Client: A phenylalanine in one of the target's helices lies against the CDR2 loop of my starting nanobody. The target is a HigA family addiction module antitoxin from an unclassified Terasakiella, possibly just one domain: MTQDIIRREDLHKIDFSDICDGGTLVPVHPGEIILEDFLKPLDMTPYRLAKELHVPVNRMTAIVNGERAVTVDTGMRLSKFFGTTVEFWLRLQNAYDMSVTKVDLSKITPCNETAIQ

The nanobody starts as: QVQLVESGGGLVQAGGSLTLSCVASGRTSSIKTMGWFRQAPGKEREFVAAILLRYGLTNYADSVKGRFTISRDDAKNTVYLQMNSLKPEETAVYYCAAGRSAGLGRREDYWDYWGQGTQVTVSS

A model of the two together, with the target as the first chain:
Amino acid sequence: MTQDIIRREDLHKIDFSDICDGGTLVPVHPGEIILEDFLKPLDMTPYRLAKELHVPVNRMTAIVNGERAVTVDTGMRLSKFFGTTVEFWLRLQNAYDMSVTKVDLSKITPCNETAIQ
Amino acid sequence: QVQLVESGGGLVQAGGSLTLSCVASGRTSSIKTMGWFRQAPGKEREFVAAILLRYGLTNYADSVKGRFTISRDDAKNTVYLQMNSLKPEETAVYYCAAGRSAGLGRREDYWDYWGQGTQVTVSS
């Protein structure tokens, strides 16, 4: 597969080992992070979080159940409430999306292509 | 039960620098966040900085951005607050705090454990 030609790992690598449990890199839906790392330690329900964020309860429950993505809008609300950056949520969502997205890249030729050798 | 012990406070001239340390001990595996608050004489305790220990994500009060840096050690049981370009109005007791939630917010009720505080005095 020629699409594995060098990515600038220094520019794109976020340390995913800190997101995974036990040293295995397993991207999880951001909703699991919200539930397990933020809400449960606070004894807070998704219903209560939805009220704090001023979003519909069904949006919040769908997110924590892994059925709905964290959008920029929701990410901004979460960042304000929990004191994170917006990028924290968006990077978590991107990592999850990358883990589940399948794209056929076989017909795409890299633009930096050598005609000899 | 988690215990937090601050150190590094003292007297410094305006424009100077100081590094605070906070060591967490006890049941530290439950701690997701550590941070710093401060209380100046006659004022309410206010948020300064926080770090999400696993990911290194930080949050700073607007008043200290660019001058203060929070960091953690490799064992994630000690955090440091590097304070540069100190101002006299930053004279306060600085408290270390730790939370079981990954929240980095300024609300005190989301922080579970508190140190005894260390005095920082910035002379003009």

Consultant: That is the target's Phe88, numbering each chain sequentially. Nearby, the binder's CDR3 forms backbone hydrogen bonds with target Asp37 and Phe82. Every structure and binding outcome here is computed, not measured. Each step makes substitutions in the best binder so far, the reference.

Client: True or false: isoleucine in place of Leu57, phenylalanine in place of Leu104 and tyrosine in place of Arg107 weaken predicted binding.

Consultant: True, and no reliable complex emerges. In the reference, Leu57 rests against target Thr84 and Phe88, Leu104 meets target Gly83, and Arg107 is peripheral. Reshaping the leucines may spoil their fit.

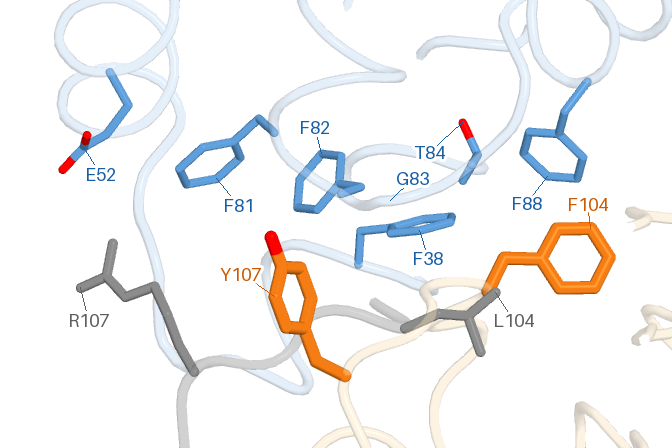
Phenylalanine at 104 and tyrosine at 107 near target Glu52, Phe81 and Phe82, with old side chains gray, new ones orange and target residues blue. Each close-up shows one of several predicted models, with close polar atoms joined by dashes; the text goes by what most predictions agree on, which may be fewer bonds.

Client: With proline in place of Ala102 and phenylalanine in place of Gly105, is the variant expected to bind worse?

Consultant: Yes, far worse, with no dependable pose. The original residues make backbone hydrogen bonds to target Asp37 and Phe82, respectively. Proline lacks an amide hydrogen and phenylalanine adds bulk, so either could disturb that close approach.

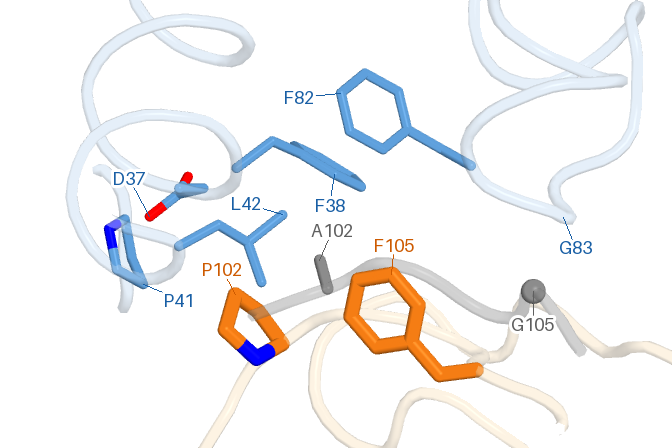
Proline at 102 and phenylalanine at 105 beside target Asp37, Phe38 and Phe82.

Client: Weaker or stronger: serine in place of Asn59, with alanine in place of Gly103?

Consultant: Much stronger, as predicted, and this becomes the reference. Alanine's methyl settles against target Phe82, which glycine only grazed, plausibly adding nonpolar contact. Serine gives up the hydrogen bond to target Gly83. The pose also shifts: binder Arg54 replaces Lys32 as target Asp37's salt-bridge partner, and binder Gly105 loses its backbone bond. Neither substitution can take sole credit.

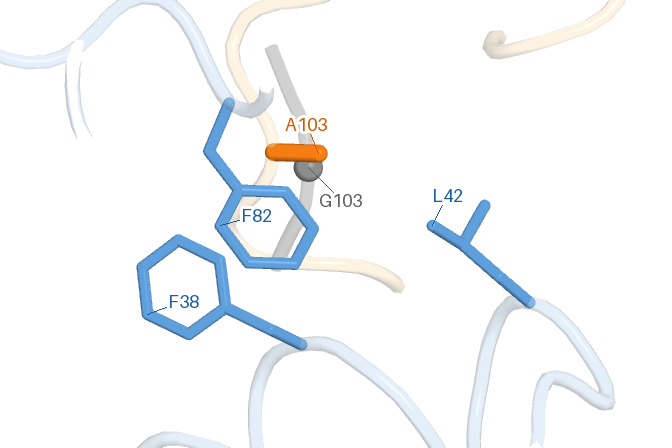
Alanine at 103 among target Phe38, Leu42 and Phe82.

Client: True or false: valine in place of Leu52 and lysine in place of Tyr55 lower predicted affinity.

Consultant: True, sharply, and the placement becomes uncertain. Both original side chains cover target Phe88, and Tyr55 also reaches target Ile19. A shorter residue and a charged one probably suit that greasy patch poorly.

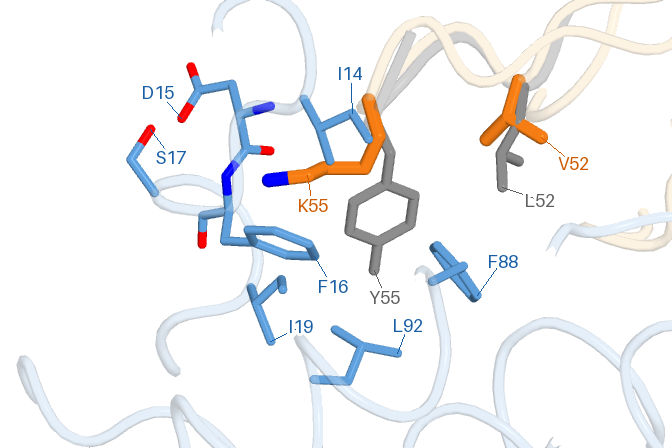
Valine at 52 and lysine at 55, laid onto the earlier pose, near target Ile19 and Phe88.

Client: Is modelled binding worse with leucine in place of Arg54, isoleucine in place of Leu57 and leucine in place of Ser101?

Consultant: Yes, much worse, without a trustworthy complex. Leucine can reproduce neither Arg54's salt bridge to target Asp37 nor a hydroxyl hydrogen bond like Ser101's to the target's Phe38 backbone. Isoleucine may also contribute.

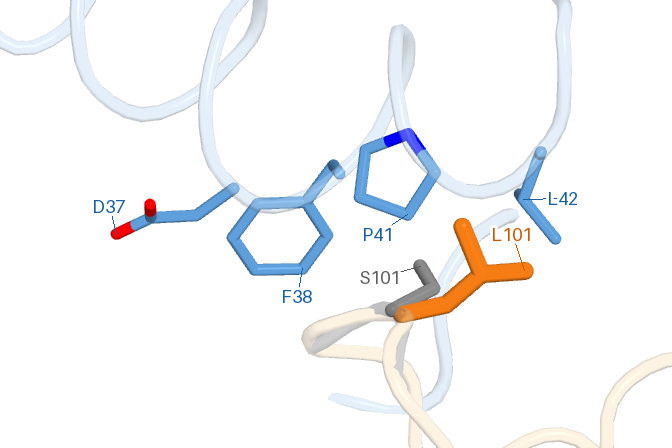
Leucine at 101, laid onto the earlier pose, beside target Phe38, Pro41 and Leu42.

Client: Weaker or stronger: phenylalanine in place of Arg54, with isoleucine in place of Tyr55?

Consultant: Weaker, by prediction, and in a different pose. Phenylalanine trades the salt bridge for a surface including target Val28 and Tyr96. Isoleucine leaves target Phe88, touching target Ile19 and Leu92 and bonding to the Cys20 backbone. These new contacts apparently fail to compensate.

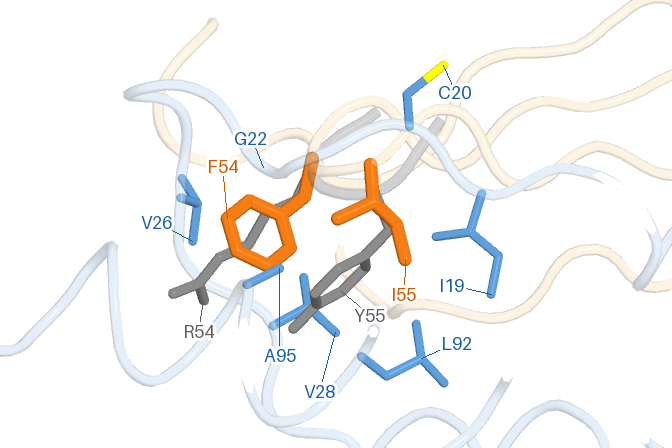
Phenylalanine at 54 and isoleucine at 55 near target Ile19, Val28 and Leu92, with the old binder laid onto the new pose.

Client: True or false: asparagine in place of Ser59, glycine in place of Ala102 and valine in place of Gly105 weaken computed binding.

Consultant: False, it strengthens, and all three carry forward. Valine lies against target Phe82, while binder Ala103 loses that contact. Asparagine sits closer to target Gly83, and glycine keeps the backbone bond to target Asp37. Binder Leu57 gains target Thr85, though Ser101 loses its hydrogen bond. Valine's nonpolar contact may help, but it is not tested alone.

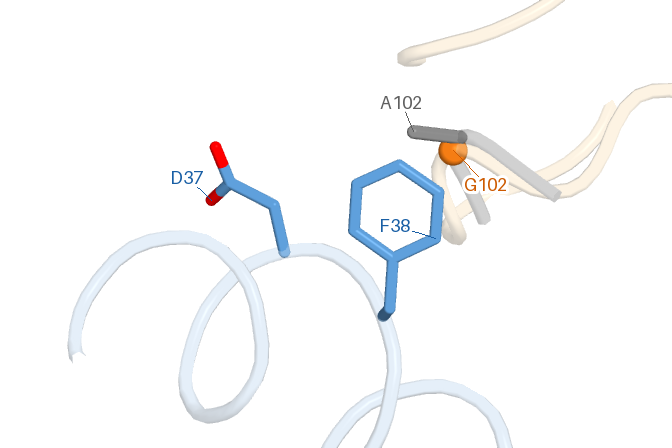
Glycine at 102 beside target Asp37 and Phe38.

Client: Is a variant with tyrosine in place of Gly102 and threonine in place of Leu104 predicted to bind worse?

Consultant: Yes, by a wide margin, and no convincing pose appears. These positions supply the backbone bonds to target Asp37 and Phe82. A large ring or a branch next to the backbone could distort them.

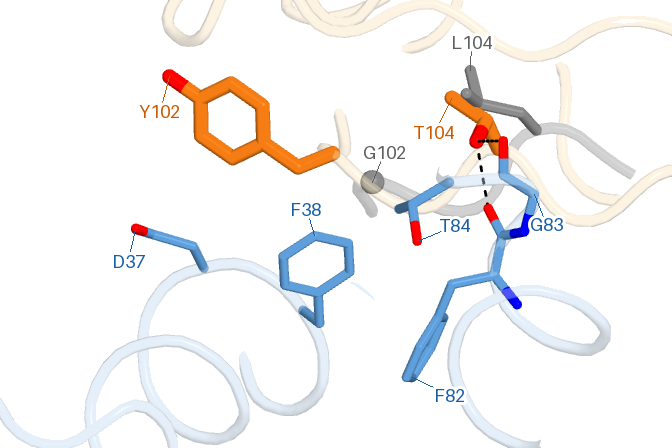
Tyrosine at 102 and threonine at 104 near target Asp37, Phe82 and Gly83.

Client: Weaker or stronger: arginine in place of Lys32, phenylalanine in place of Leu57 and arginine in place of Gly102?

Consultant: Far weaker in the prediction, with the docking unresolved. Lys32 and Gly102 both meet target Asp37, so positive charge seems attractive. However, the arginines may crowd it, or phenylalanine may not fit Leu57's niche by target Thr84, Thr85 and Phe88.

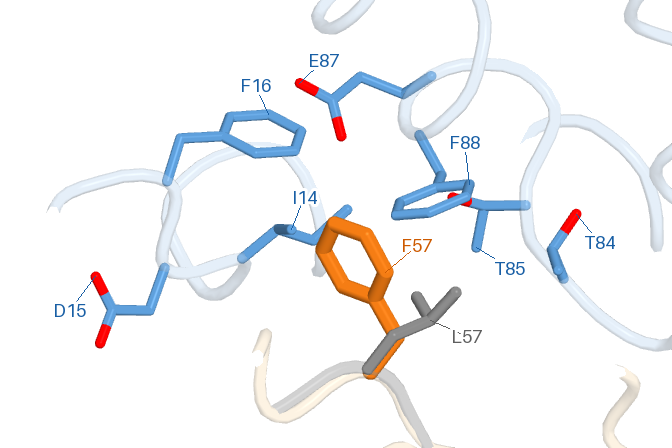
Phenylalanine at 57, laid onto the earlier pose, near target Thr84, Thr85 and Phe88.

Client: True or false: tryptophan in place of Tyr55 and threonine in place of Ser101 reduce expected affinity.

Consultant: True, greatly, leaving no credible arrangement. Tyr55 now contacts target Ile14 and Phe88, and Ser101 touches target Pro41 and Leu42. Both substitutions keep similar chemistry but add volume, suggesting that at least one spot is tight.

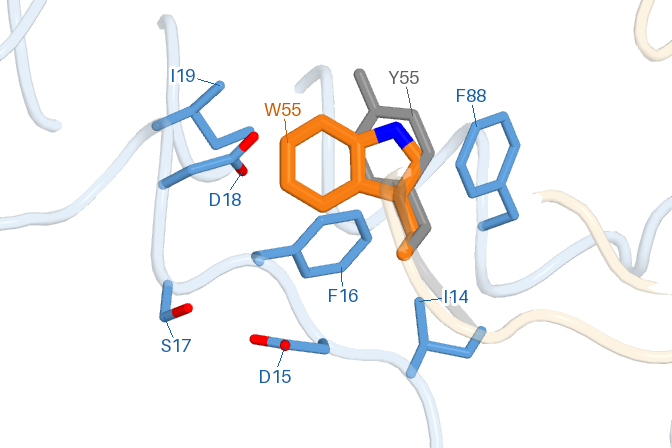
Tryptophan at 55, laid onto the earlier pose, near target Ile14, Phe16 and Phe88.

Client: Does tyrosine in place of Leu52, with leucine in place of Asn59, worsen predicted binding?

Consultant: Yes, severely. Tyrosine keeps target Phe88 and adds Phe38, but leucine loses target Gly83. The pose shifts, separating binder Leu57, Ser101 and Leu104 from target Thr85, Pro41 and Gly83, respectively. Those losses seem to outweigh the aromatic gain.

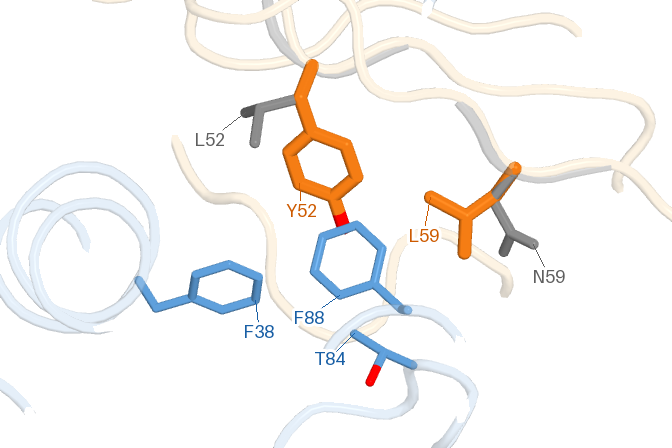
Tyrosine at 52 and leucine at 59 near target Phe38, Thr84 and Phe88, with the old binder laid onto the new pose.

Client: Weaker or stronger: tyrosine in place of Lys32, aspartate in place of Tyr55 and phenylalanine in place of Ser101?

Consultant: Much weaker, as modelled, with no settled pose. Aspartate replaces a ring that covers target Phe88 with a charge, likely a poor match. The new aromatics may also crowd target Asp37 and Pro41.

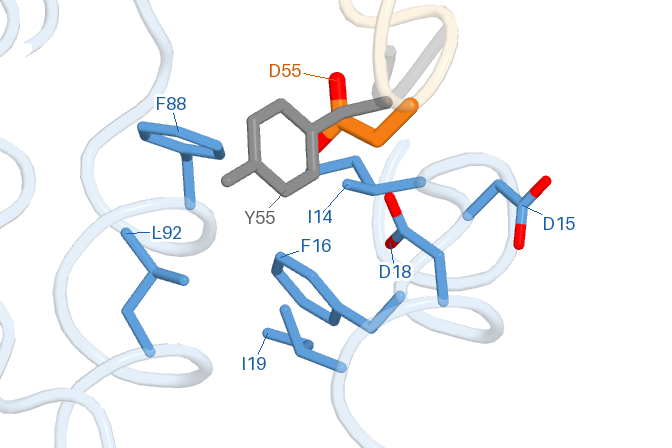
Aspartate at 55, laid onto the earlier pose, near target Ile14, Phe16 and Phe88.

Client: True or false: leucine in place of Gly102 and isoleucine in place of Leu104 weaken predicted binding.

Consultant: True, drastically, and the complex is poorly defined. As in the tyrosine and threonine step, added bulk at 102 or early branching at 104 may disrupt the backbone bonds to target Asp37 and Phe82.

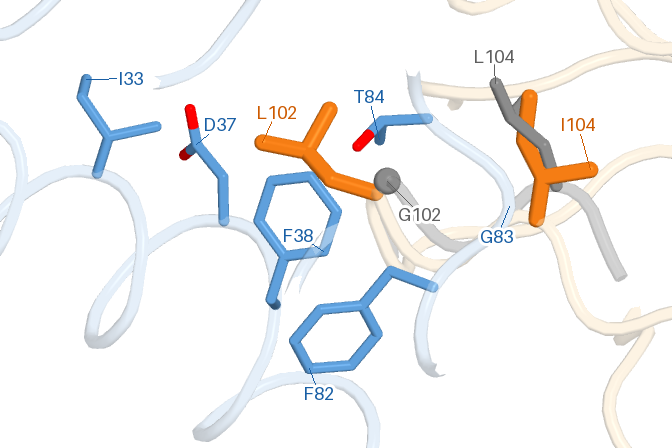
Leucine at 102 and isoleucine at 104, laid onto the earlier pose, near target Asp37, Phe38 and Phe82.

Client: Is computed binding worse with glutamate in place of Leu57, tyrosine in place of Asn59 and alanine in place of Leu104?

Consultant: Yes, worse. In a shifted pose, glutamate gains a salt bridge to target Arg91 and a hydrogen bond to target Thr85, while tyrosine moves to target Thr84. Alanine keeps the backbone bond but loses target Gly83, and binder Val105 leaves target Phe82. The polar gains may not repay that lost packing.

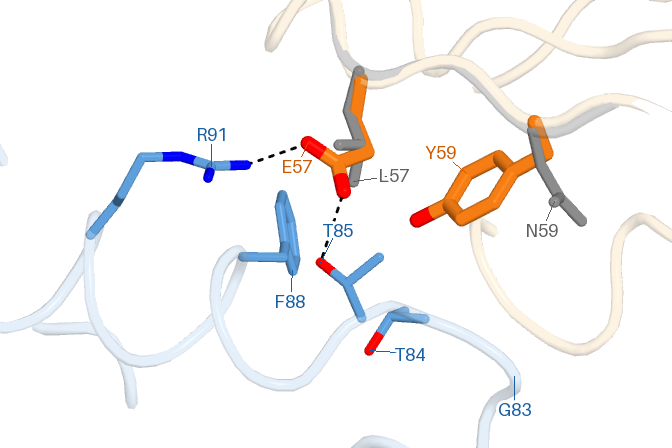
Glutamate at 57 and tyrosine at 59 near target Thr84, Thr85 and Arg91, with the old binder laid onto the new pose.

Client: Weaker or stronger: lysine in place of Arg54, with methionine in place of Leu104?

Consultant: Stronger, the prediction says, making this the reference. Methionine retains target Phe82 and Gly83 and also reaches Thr84, perhaps because its unbranched chain is flexible. Lysine only brushes target Asp18, which Arg54 pairs with in the outgoing reference, so that salt bridge looks dispensable. The two effects cannot be separated.

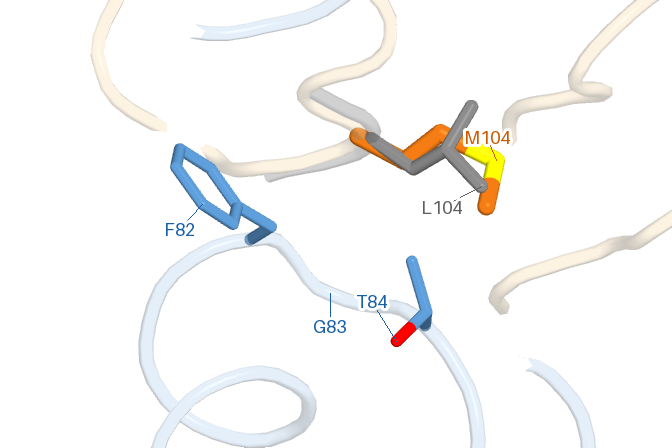
Methionine at 104 beside target Phe82, Gly83 and Thr84.

Client: True or false: tyrosine in place of Gly56 and proline in place of Gly102 lower modelled affinity.

Consultant: True, heavily, and no pose can be trusted. Proline may upset the backbone bond to target Asp37. Gly56 has no steady target contact, though replacing it could reshape CDR2.

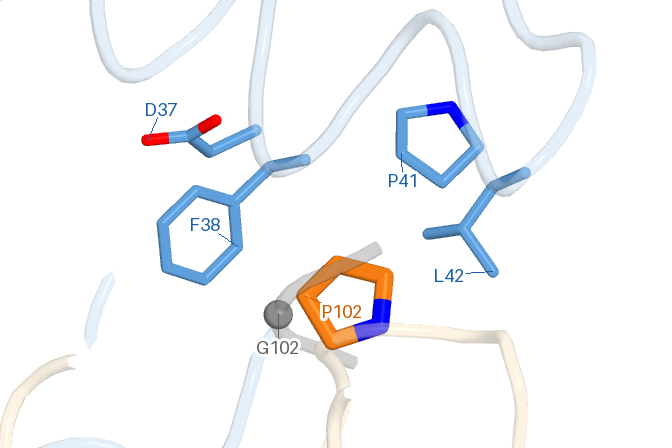
Proline at 102 near target Asp37, Phe38 and Pro41.

Client: Is binding expected to be worse with methionine in place of Arg100 and lysine in place of Tyr110?

Consultant: Yes, far worse. Position 100 is marginal before and after, but lysine loses tyrosine's hold on target Leu42. That nonpolar contact probably matters, since the variant suffers even though binder Lys32 regains its salt bridge and binder Arg107 no longer sits close to the like-charged target Arg48.

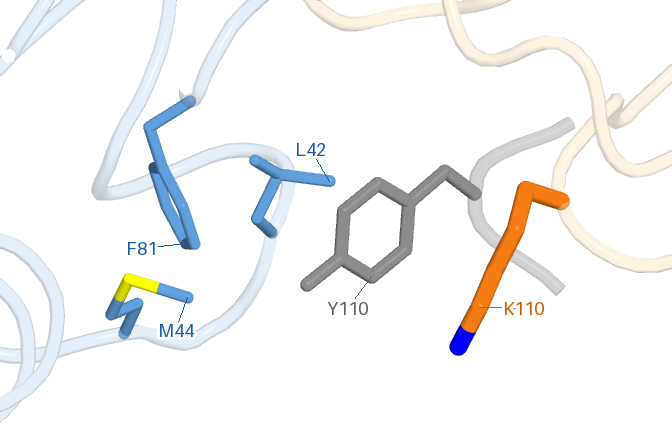
Lysine at 110 near target Leu42, Met44 and Phe81.

Client: Which design comes out best?

Consultant: The one with Lys54, Gly102, Ala103, Met104 and Val105, and with Asn59 restored. It has a confident modelled interface and is predicted to bind far better than the start: QVQLVESGGGLVQAGGSLTLSCVASGRTSSIKTMGWFRQAPGKEREFVAAILLKYGLTNYADSVKGRFTISRDDAKNTVYLQMNSLKPEETAVYYCAAGRSGAMVRREDYWDYWGQGTQVTVSS

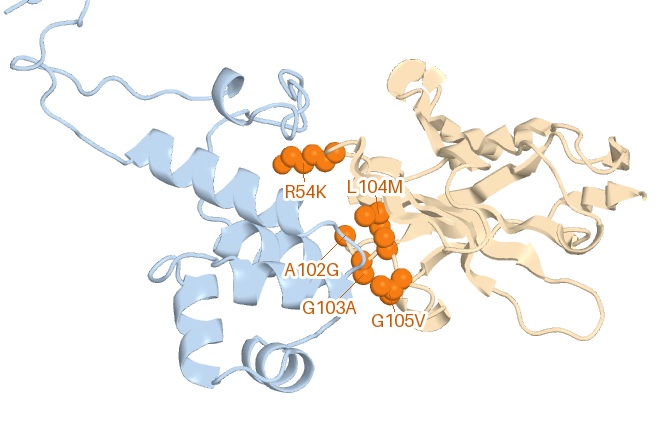
The whole final complex, with the target pale blue, the binder pale orange and side chains that differ from the start as orange spheres.

Client: So what does this target want from a binder?

Consultant: The predictions favor nonpolar cover for target Phe88, from binder Leu52, Tyr55 and Leu57, with Asn59 beside target Gly83. In CDR3 they favor small residues at 101 to 103, backbone bonds from 102 and 104 to target Asp37 and Phe82, flexible methionine at 104, compact valine against target Phe82, and Tyr110 against target Leu42.

They disfavor bulk or proline at 102, larger residues at 101, early branching at 57 or 104, charge at 55 or 110, and trading packing for salt bridges. Because substitutions always come in groups, each single-position preference remains an inference.